Engineer: The target is a UPF0033 domain-containing protein from Gammaproteobacteria.

Target sequence: MLHQHLLDTQGLYCPEPVMMLHSKIDEMQSGDVVKVIASDPATQRDIPKFCQFLGHELLDQSQENGNYIYLLRKA

Starting binder: SLADAIAWLEDLVTRAVEEVGMIRREKRAAAGQGGEETPQDRRNTRKLRRKAMRAFRKEVRRMLRAGTATLLALMRLYSRLFKRLPKLA

This is the structural model for those sequences.
């Protein structure tokens, strides 16, 4: 999946990854995709909720090298 | 639902308050003044949580009465409160 934006939140804990994602989304255009890298397991609950509540599309949720990887498209 | 989103954001308020307490204890430890959580730290956290939650809920009620409560507006409200938390403590 191609992405135009990258957000690295490794080493940060709730609520900081969601706060950073919110700010990043404001910078993006509708239809843009961001790849989020997170180490906090709480993001497994929070990023899907962020997408659900704000209407963004969660394209992929995976794990890589002990990190959580999310691809999401701005509505 | 909007109610579910409000509940989620209230959970985030609680977690943000815990983070403020943790950062303060870390600074205290770095200054050589002890880093373990004390009963006073727990009391301070409860006070900050009550203050922060009251402020958040007051604005949510205002938005609901005015018909301006959207999920984006609620997230922006939370973001402003988050930035203020260290100064409230």
């Amino acid at each position: 999946m191609l992405h135009q934006h990258l957000l690295d939140t490794q080493g940060l804990y709730c609520p900081e990854p969601v706060m950073m994602l919110h700010s990043k989304i404001d910078e993006m255009q509708s239809g843009d995709v961001v790849k989020v890298i997170a180490s906090d397991p709480a993001t497994q609950r929070d990023i899907p909720k962020f997408c659900q509540f704000l209407g963004h599309e969660l394209l992929d949720q995976s794990q890589e090298n002990g990190n959580y990887i999310y691809l999401l498209r701005k509505a | 639902s909007l109610a579910d989103a409000i509940a989620w954001l209230e959970d985030l308020v609680t977690r943000a308050v815990e983070e403020v307490g943790m950062i303060r204890r870390e600074k205290r430890a770095a200054a050589g003044q002890g880093g373990e959580e004390t009963p006073q730290d727990r009391r301070n956290t409860r006070k900050l949580r009550r203050k922060a939650m009251r402020a958040f809920r007051k604005e949510v009620r205002r938005m609901l009465r005015a018909g301006t409560a959207t999920l984006l507006a609620l997230m922006r409200l939370y973001s402003r409160l988050f930035k203020r938390l260290p100064k409230l403590a």

Analyst: All structures and effects on binding here are computed, not measured.

Engineer: In the first round, is A to M at position 5 of the binder deleterious to binding?

Analyst: No, it is predicted to be highly advantageous, and this variant becomes the parent for the next round. Both side chains rest against target F53 from helix 1, but the longer methionine probably covers the ring better. Binder W8 also gains packing against target D46, and binder D11 forms a salt bridge with target R45.

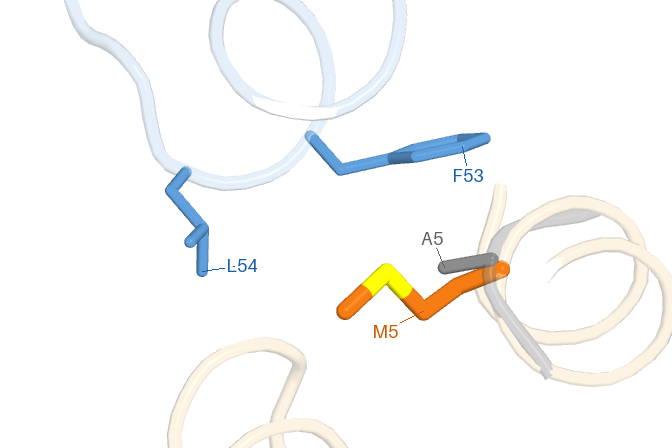
A to M at position 5 near target F53 and L54, with the old side chain gray, the new one orange and target residues blue. Each close-up shows one of several predicted models, with close polar atoms joined by dashes; the discussion ignores those that don't recur across predictions.

Engineer: Does the variant with S to T at position 1 bind more tightly than the parent?

Analyst: No, predicted binding is weaker, so serine stays. Either residue only grazes target F53 from the binder's terminal loop. Binder M22 loses its contact with target Y13, but nothing local explains the decline.

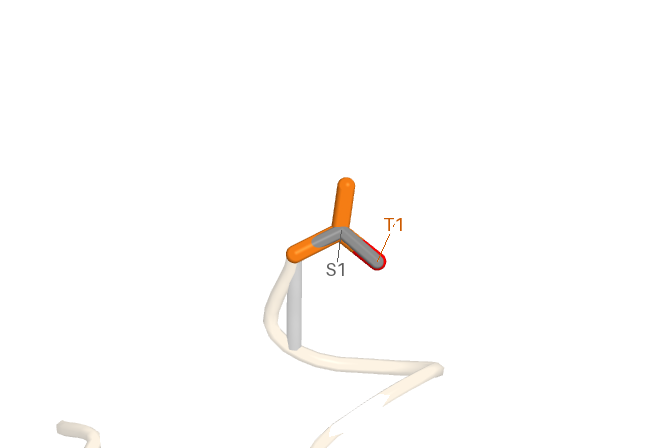
S to T at position 1, with no target residue near enough to draw.

Engineer: Should I expect L to Y at position 12 to boost binding?

Analyst: No, expect a steep decline. The leucine, on helix 1, lightly touches target C14, P15, V18 and D46. With tyrosine, the complex cannot be modelled reliably. My inference is that the space is too tight for a large ring. Leucine stays.

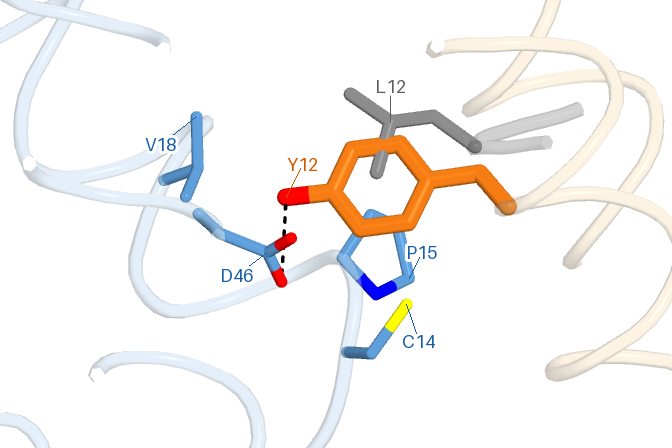
L to Y at position 12, among target C14, P15, V18 and D46.

Engineer: Is binding better after E to R at position 19, or not?

Analyst: Better, the prediction says, and arginine joins the parent. The glutamate on helix 1 lies against target E16, putting negative charges together. Arginine turns that repulsion into a salt bridge and also leans on target Y13. This apparently outweighs losing the salt bridge from binder R15 to target D46 and the contact of binder M22 with target Y13.

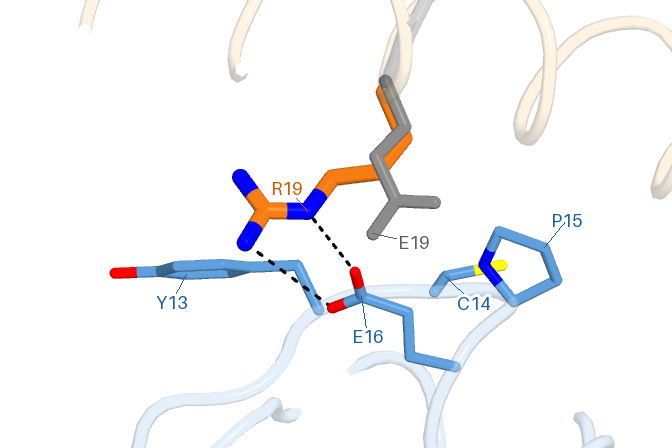
E to R at position 19, with target Y13, C14, P15 and E16.

Engineer: Is S to L at position 1 deleterious?

Analyst: Yes, it is predicted to be, and the parent stands. Leucine settles against target F53, which serine only brushes, but binder L71 loses its own contact with that ring. The new contact may simply displace another.

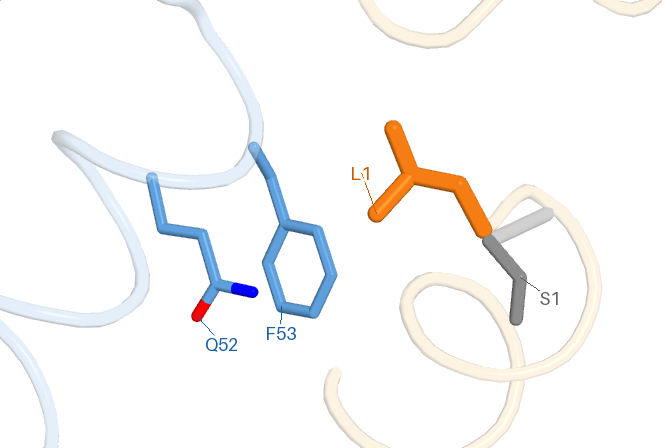
S to L at position 1, beside target Q52 and F53.

Engineer: Does R to A at position 15 give tighter binding than the parent?

Analyst: Yes, modelled binding is tighter, and alanine is carried forward. This helix 1 arginine sits near the like charge of target R45 and has already lost its salt bridge to target D46. Alanine keeps the contact with target C14 and presumably relieves the repulsion. Binder M22 also regains target Y13.

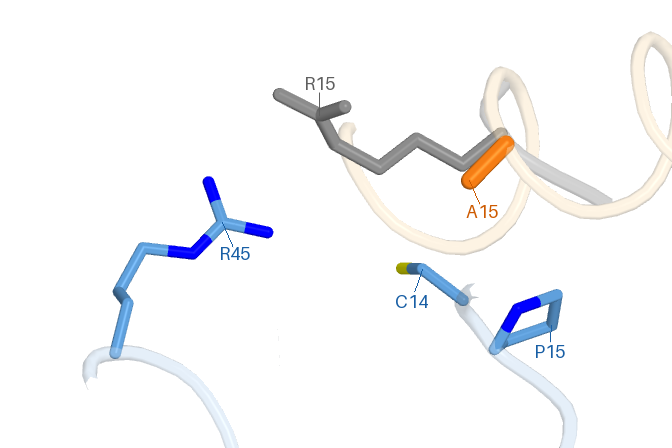
R to A at position 15, with target C14, P15 and R45.

Engineer: Should I expect a boost from M to V at position 22?

Analyst: No, expect essentially no change. Methionine reaches from helix 1 to target Y13, while the shorter valine makes no lasting contact with the target. That suggests this contact contributes little. The parent keeps methionine.

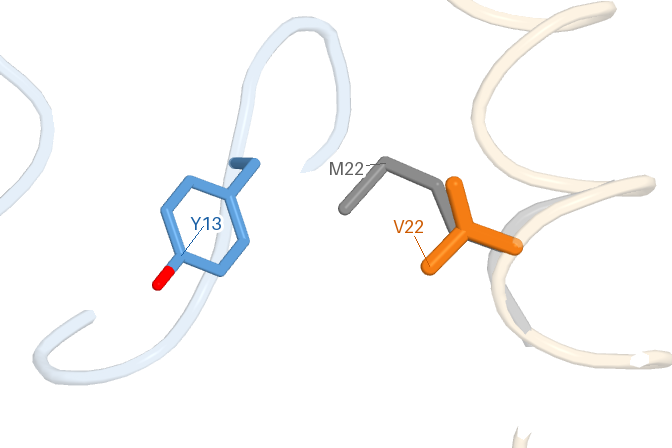
M to V at position 22, near target Y13.

Engineer: Is binding better after M to R at position 75, or not?

Analyst: Not better. It is predicted to be far worse, so methionine stays. From helix 3, it lies against target M19, H22 and L54, and arginine retains only L54. This largely nonpolar patch probably offers a charged group little compensation for leaving water.

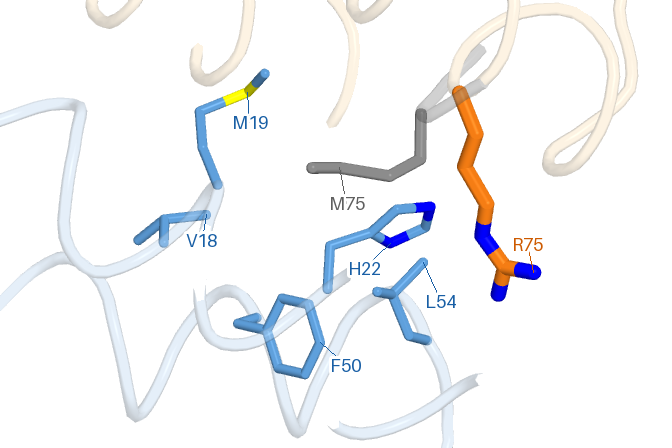
M to R at position 75, among target V18, M19, H22, F50 and L54.

Engineer: Is L to I at position 12 deleterious?

Analyst: Yes, severely so in the prediction, and it is dropped. Both isomers contact target P15, though binder M75 loses target M19 after the substitution. The contacts hardly explain so large an effect. Isoleucine branches next to the backbone, which may suit both the helix and the available space less well.

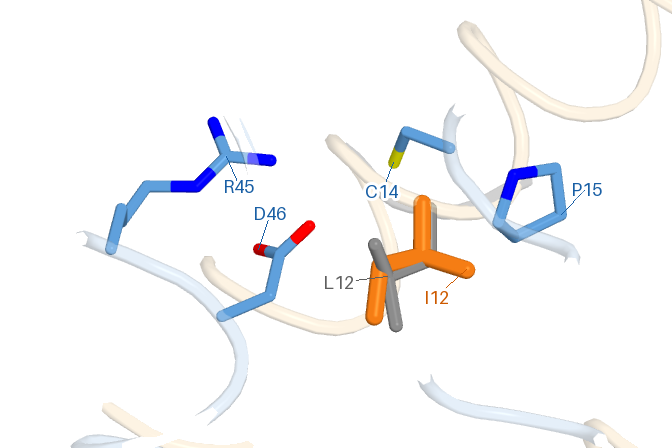
L to I at position 12, with target C14, P15, R45 and D46.

Engineer: Does the variant with R to H at position 19 bind more tightly than the parent?

Analyst: No, computed binding is weaker, and arginine remains. Histidine touches target P15 and E16 but lacks arginine's salt bridge to E16 and its contact with target Y13. Binder L12 and A16 also come away from P15. A shorter, mostly uncharged side chain seems a poorer partner for the glutamate.

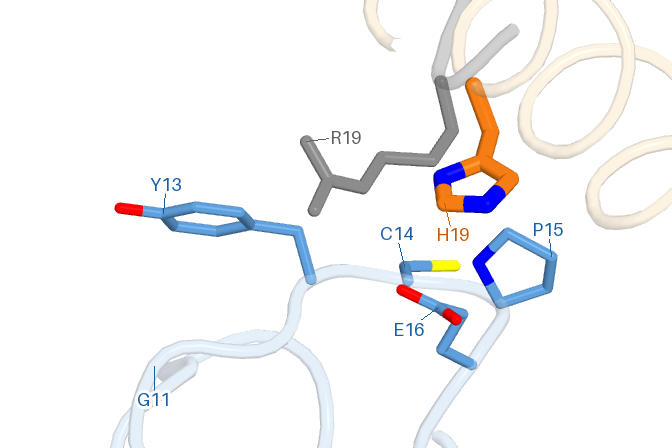
R to H at position 19, near target Y13, P15 and E16.

Engineer: Should I expect F to L at position 82 to boost binding?

Analyst: No, expect a decline, so phenylalanine stays. Both residues meet target P15 and M19 from helix 3, and binder Y78 even gains contact with P15. The contacts don't account for the loss, though the broad ring may cover this surface more fully.

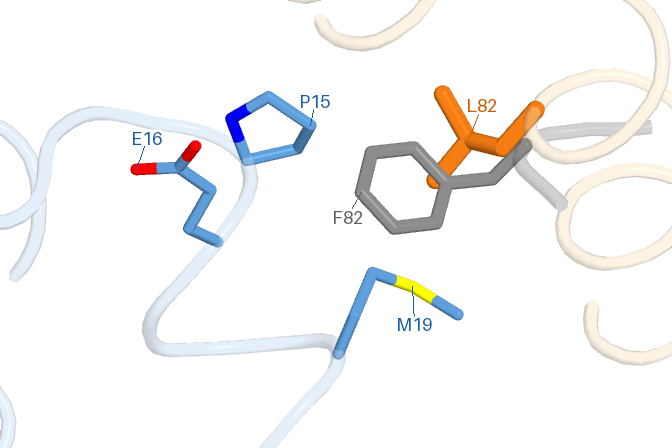
F to L at position 82, beside target P15, E16 and M19.

Engineer: Is binding better after L to P at position 71, or not?

Analyst: Better, yes, by prediction, and proline enters the parent. Leucine presses on target F53, whereas proline only skims target F53 and L54, so added packing here is not the explanation. The position lies near the start of helix 3, where proline is often tolerated, and a compact residue may let the helix seat better.

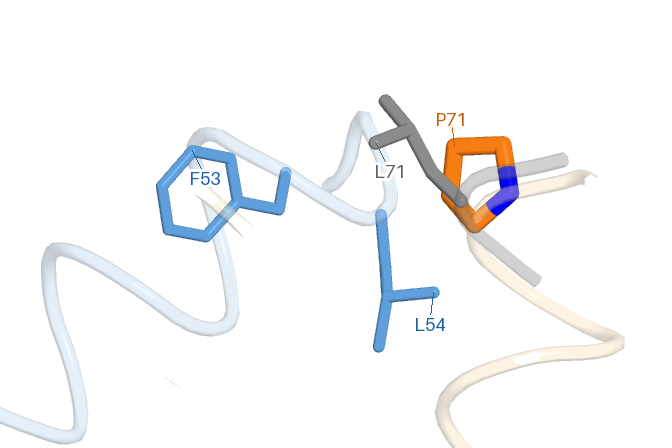
L to P at position 71, with target F53 and L54.

Engineer: Is S to K at position 79 deleterious?

Analyst: No, it is predicted to be neutral, and serine is retained. Serine, on helix 3, makes only glancing contact with target M19 and H22. Lysine forms a hydrogen bond to target S23, while binder M75 loses target M19. The changes may offset each other, or both may matter little.

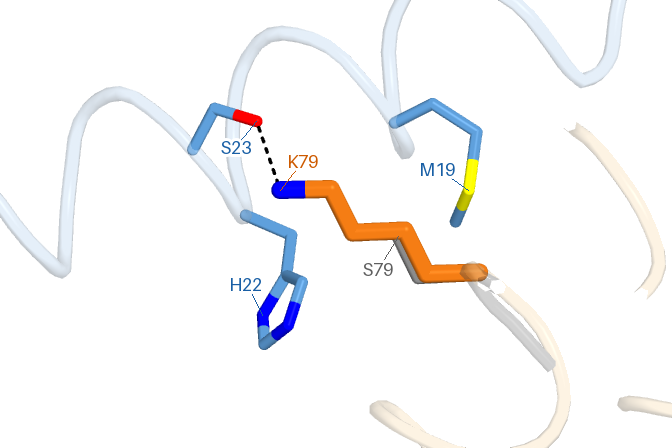
S to K at position 79, near target M19, H22 and S23.

Engineer: Does L to V at position 12 give tighter binding than the parent?

Analyst: No, predicted binding is far weaker, and leucine stays. Leucine rests on target P15, but valine scarcely reaches target P15 and D46, and binder M75 again loses target M19. Since tyrosine and isoleucine also fare badly, I infer that the site needs leucine's particular shape as well as its nonpolar character.

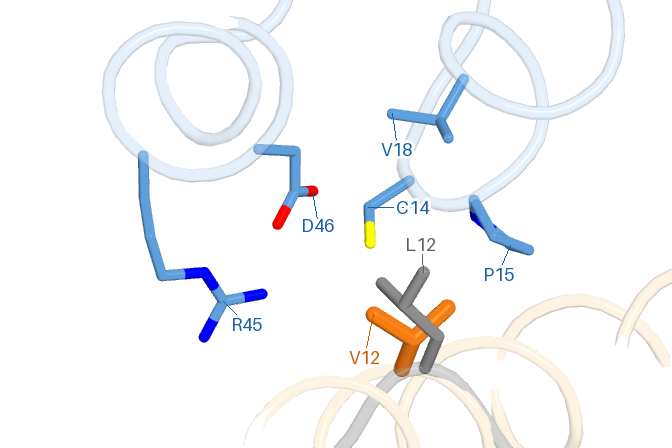
L to V at position 12, among target C14, P15, V18, R45 and D46.

Engineer: Should I expect a boost from M to L at position 75?

Analyst: No, expect about the same binding, so the parent is unchanged. Leucine keeps methionine's contacts with target H22, F50 and L54 and gives up target M19. Set beside the arginine result, this suggests that nonpolar character matters here and that reaching M19 is dispensable.

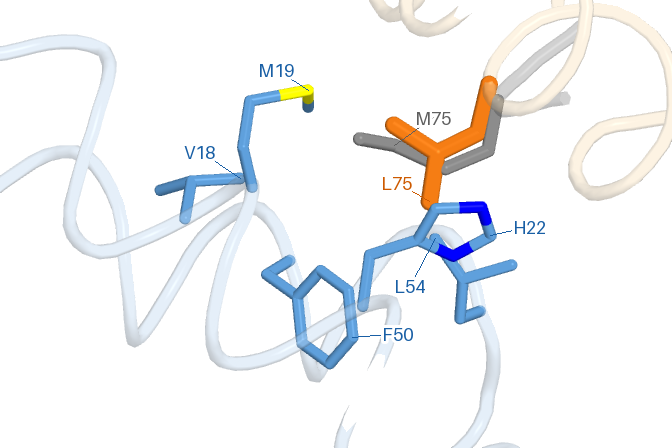
M to L at position 75, with target V18, M19, H22, F50 and L54.

Engineer: Is binding better after P to V at position 71, or not?

Analyst: Not better. It is modelled as worse, and proline stays. Valine sits more firmly against target L54 than proline does, but binder M75 loses target M19 and F50. A branched side chain here may nudge helix 3 away from more useful packing.

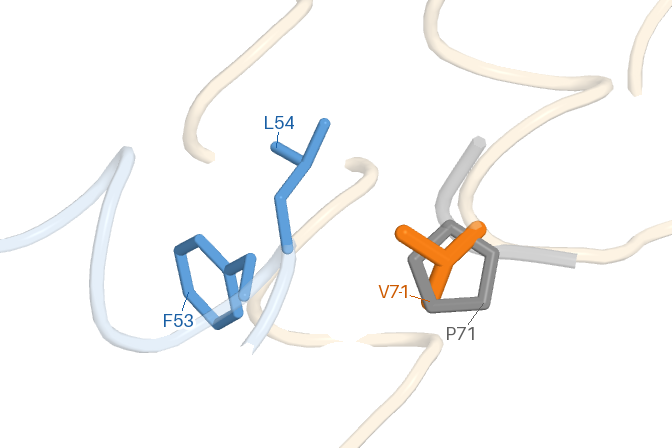
P to V at position 71, beside target F53 and L54.

Engineer: Is P to S at position 71 deleterious?

Analyst: No, the prediction is neutral, and the parent keeps proline. Serine trades proline's light touch on target F53 and L54 for a hydrogen bond to the F53 backbone. The proline ring therefore seems unnecessary. Both residues are compact and common near helix starts, which may be their advantage over leucine and valine.

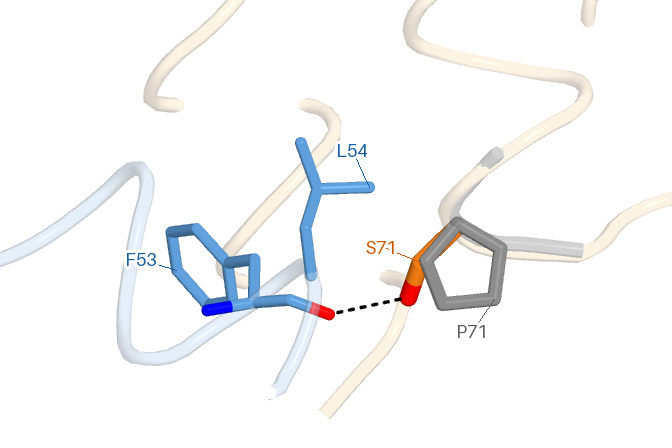
P to S at position 71, near target F53 and L54.

Engineer: Which design ranks best overall?

Analyst: The one combining A to M at position 5, R to A at position 15, E to R at position 19 and L to P at position 71. It is predicted to bind far better than the start, and its interface is modelled with confidence.

Its sequence: SLADMIAWLEDLVTAAVERVGMIRREKRAAAGQGGEETPQDRRNTRKLRRKAMRAFRKEVRRMLRAGTATPLALMRLYSRLFKRLPKLA

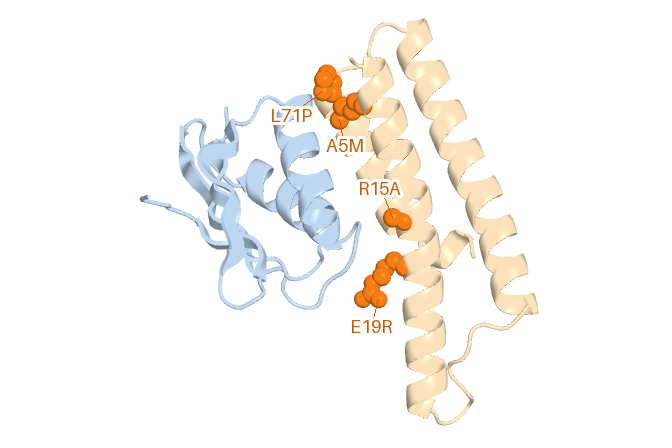
The whole final complex, with the target pale blue, the binder pale orange and side chains that differ from the start as orange spheres.

Engineer: What does this target want from a binder?

Analyst: The predictions favor a mostly nonpolar face built from helices 1 and 3. On helix 1, methionine at position 5 joins binder D4 against target F53. Binder W8 spans target V18, D46, K49, F50 and F53 and hydrogen-bonds to D46, though no substitution tests it. Position 12 strongly favors leucine against target P15, which binder A16 also contacts.

On helix 3, position 75 favors methionine or leucine against target H22, F50 and L54. Binder Y78 and F82 cover target P15 and M19, with phenylalanine preferred to leucine at 82. Position 71 does best with compact proline or serine.

Charge should suit its neighbors: arginine at position 19 pairs with target E16, while small, neutral alanine at position 15 avoids facing target R45 with a like charge. The predictions argue against glutamate or histidine at 19, arginine at 15 or 75, tyrosine, isoleucine or valine at 12, leucine or valine at 71, and threonine or leucine in place of serine at 1.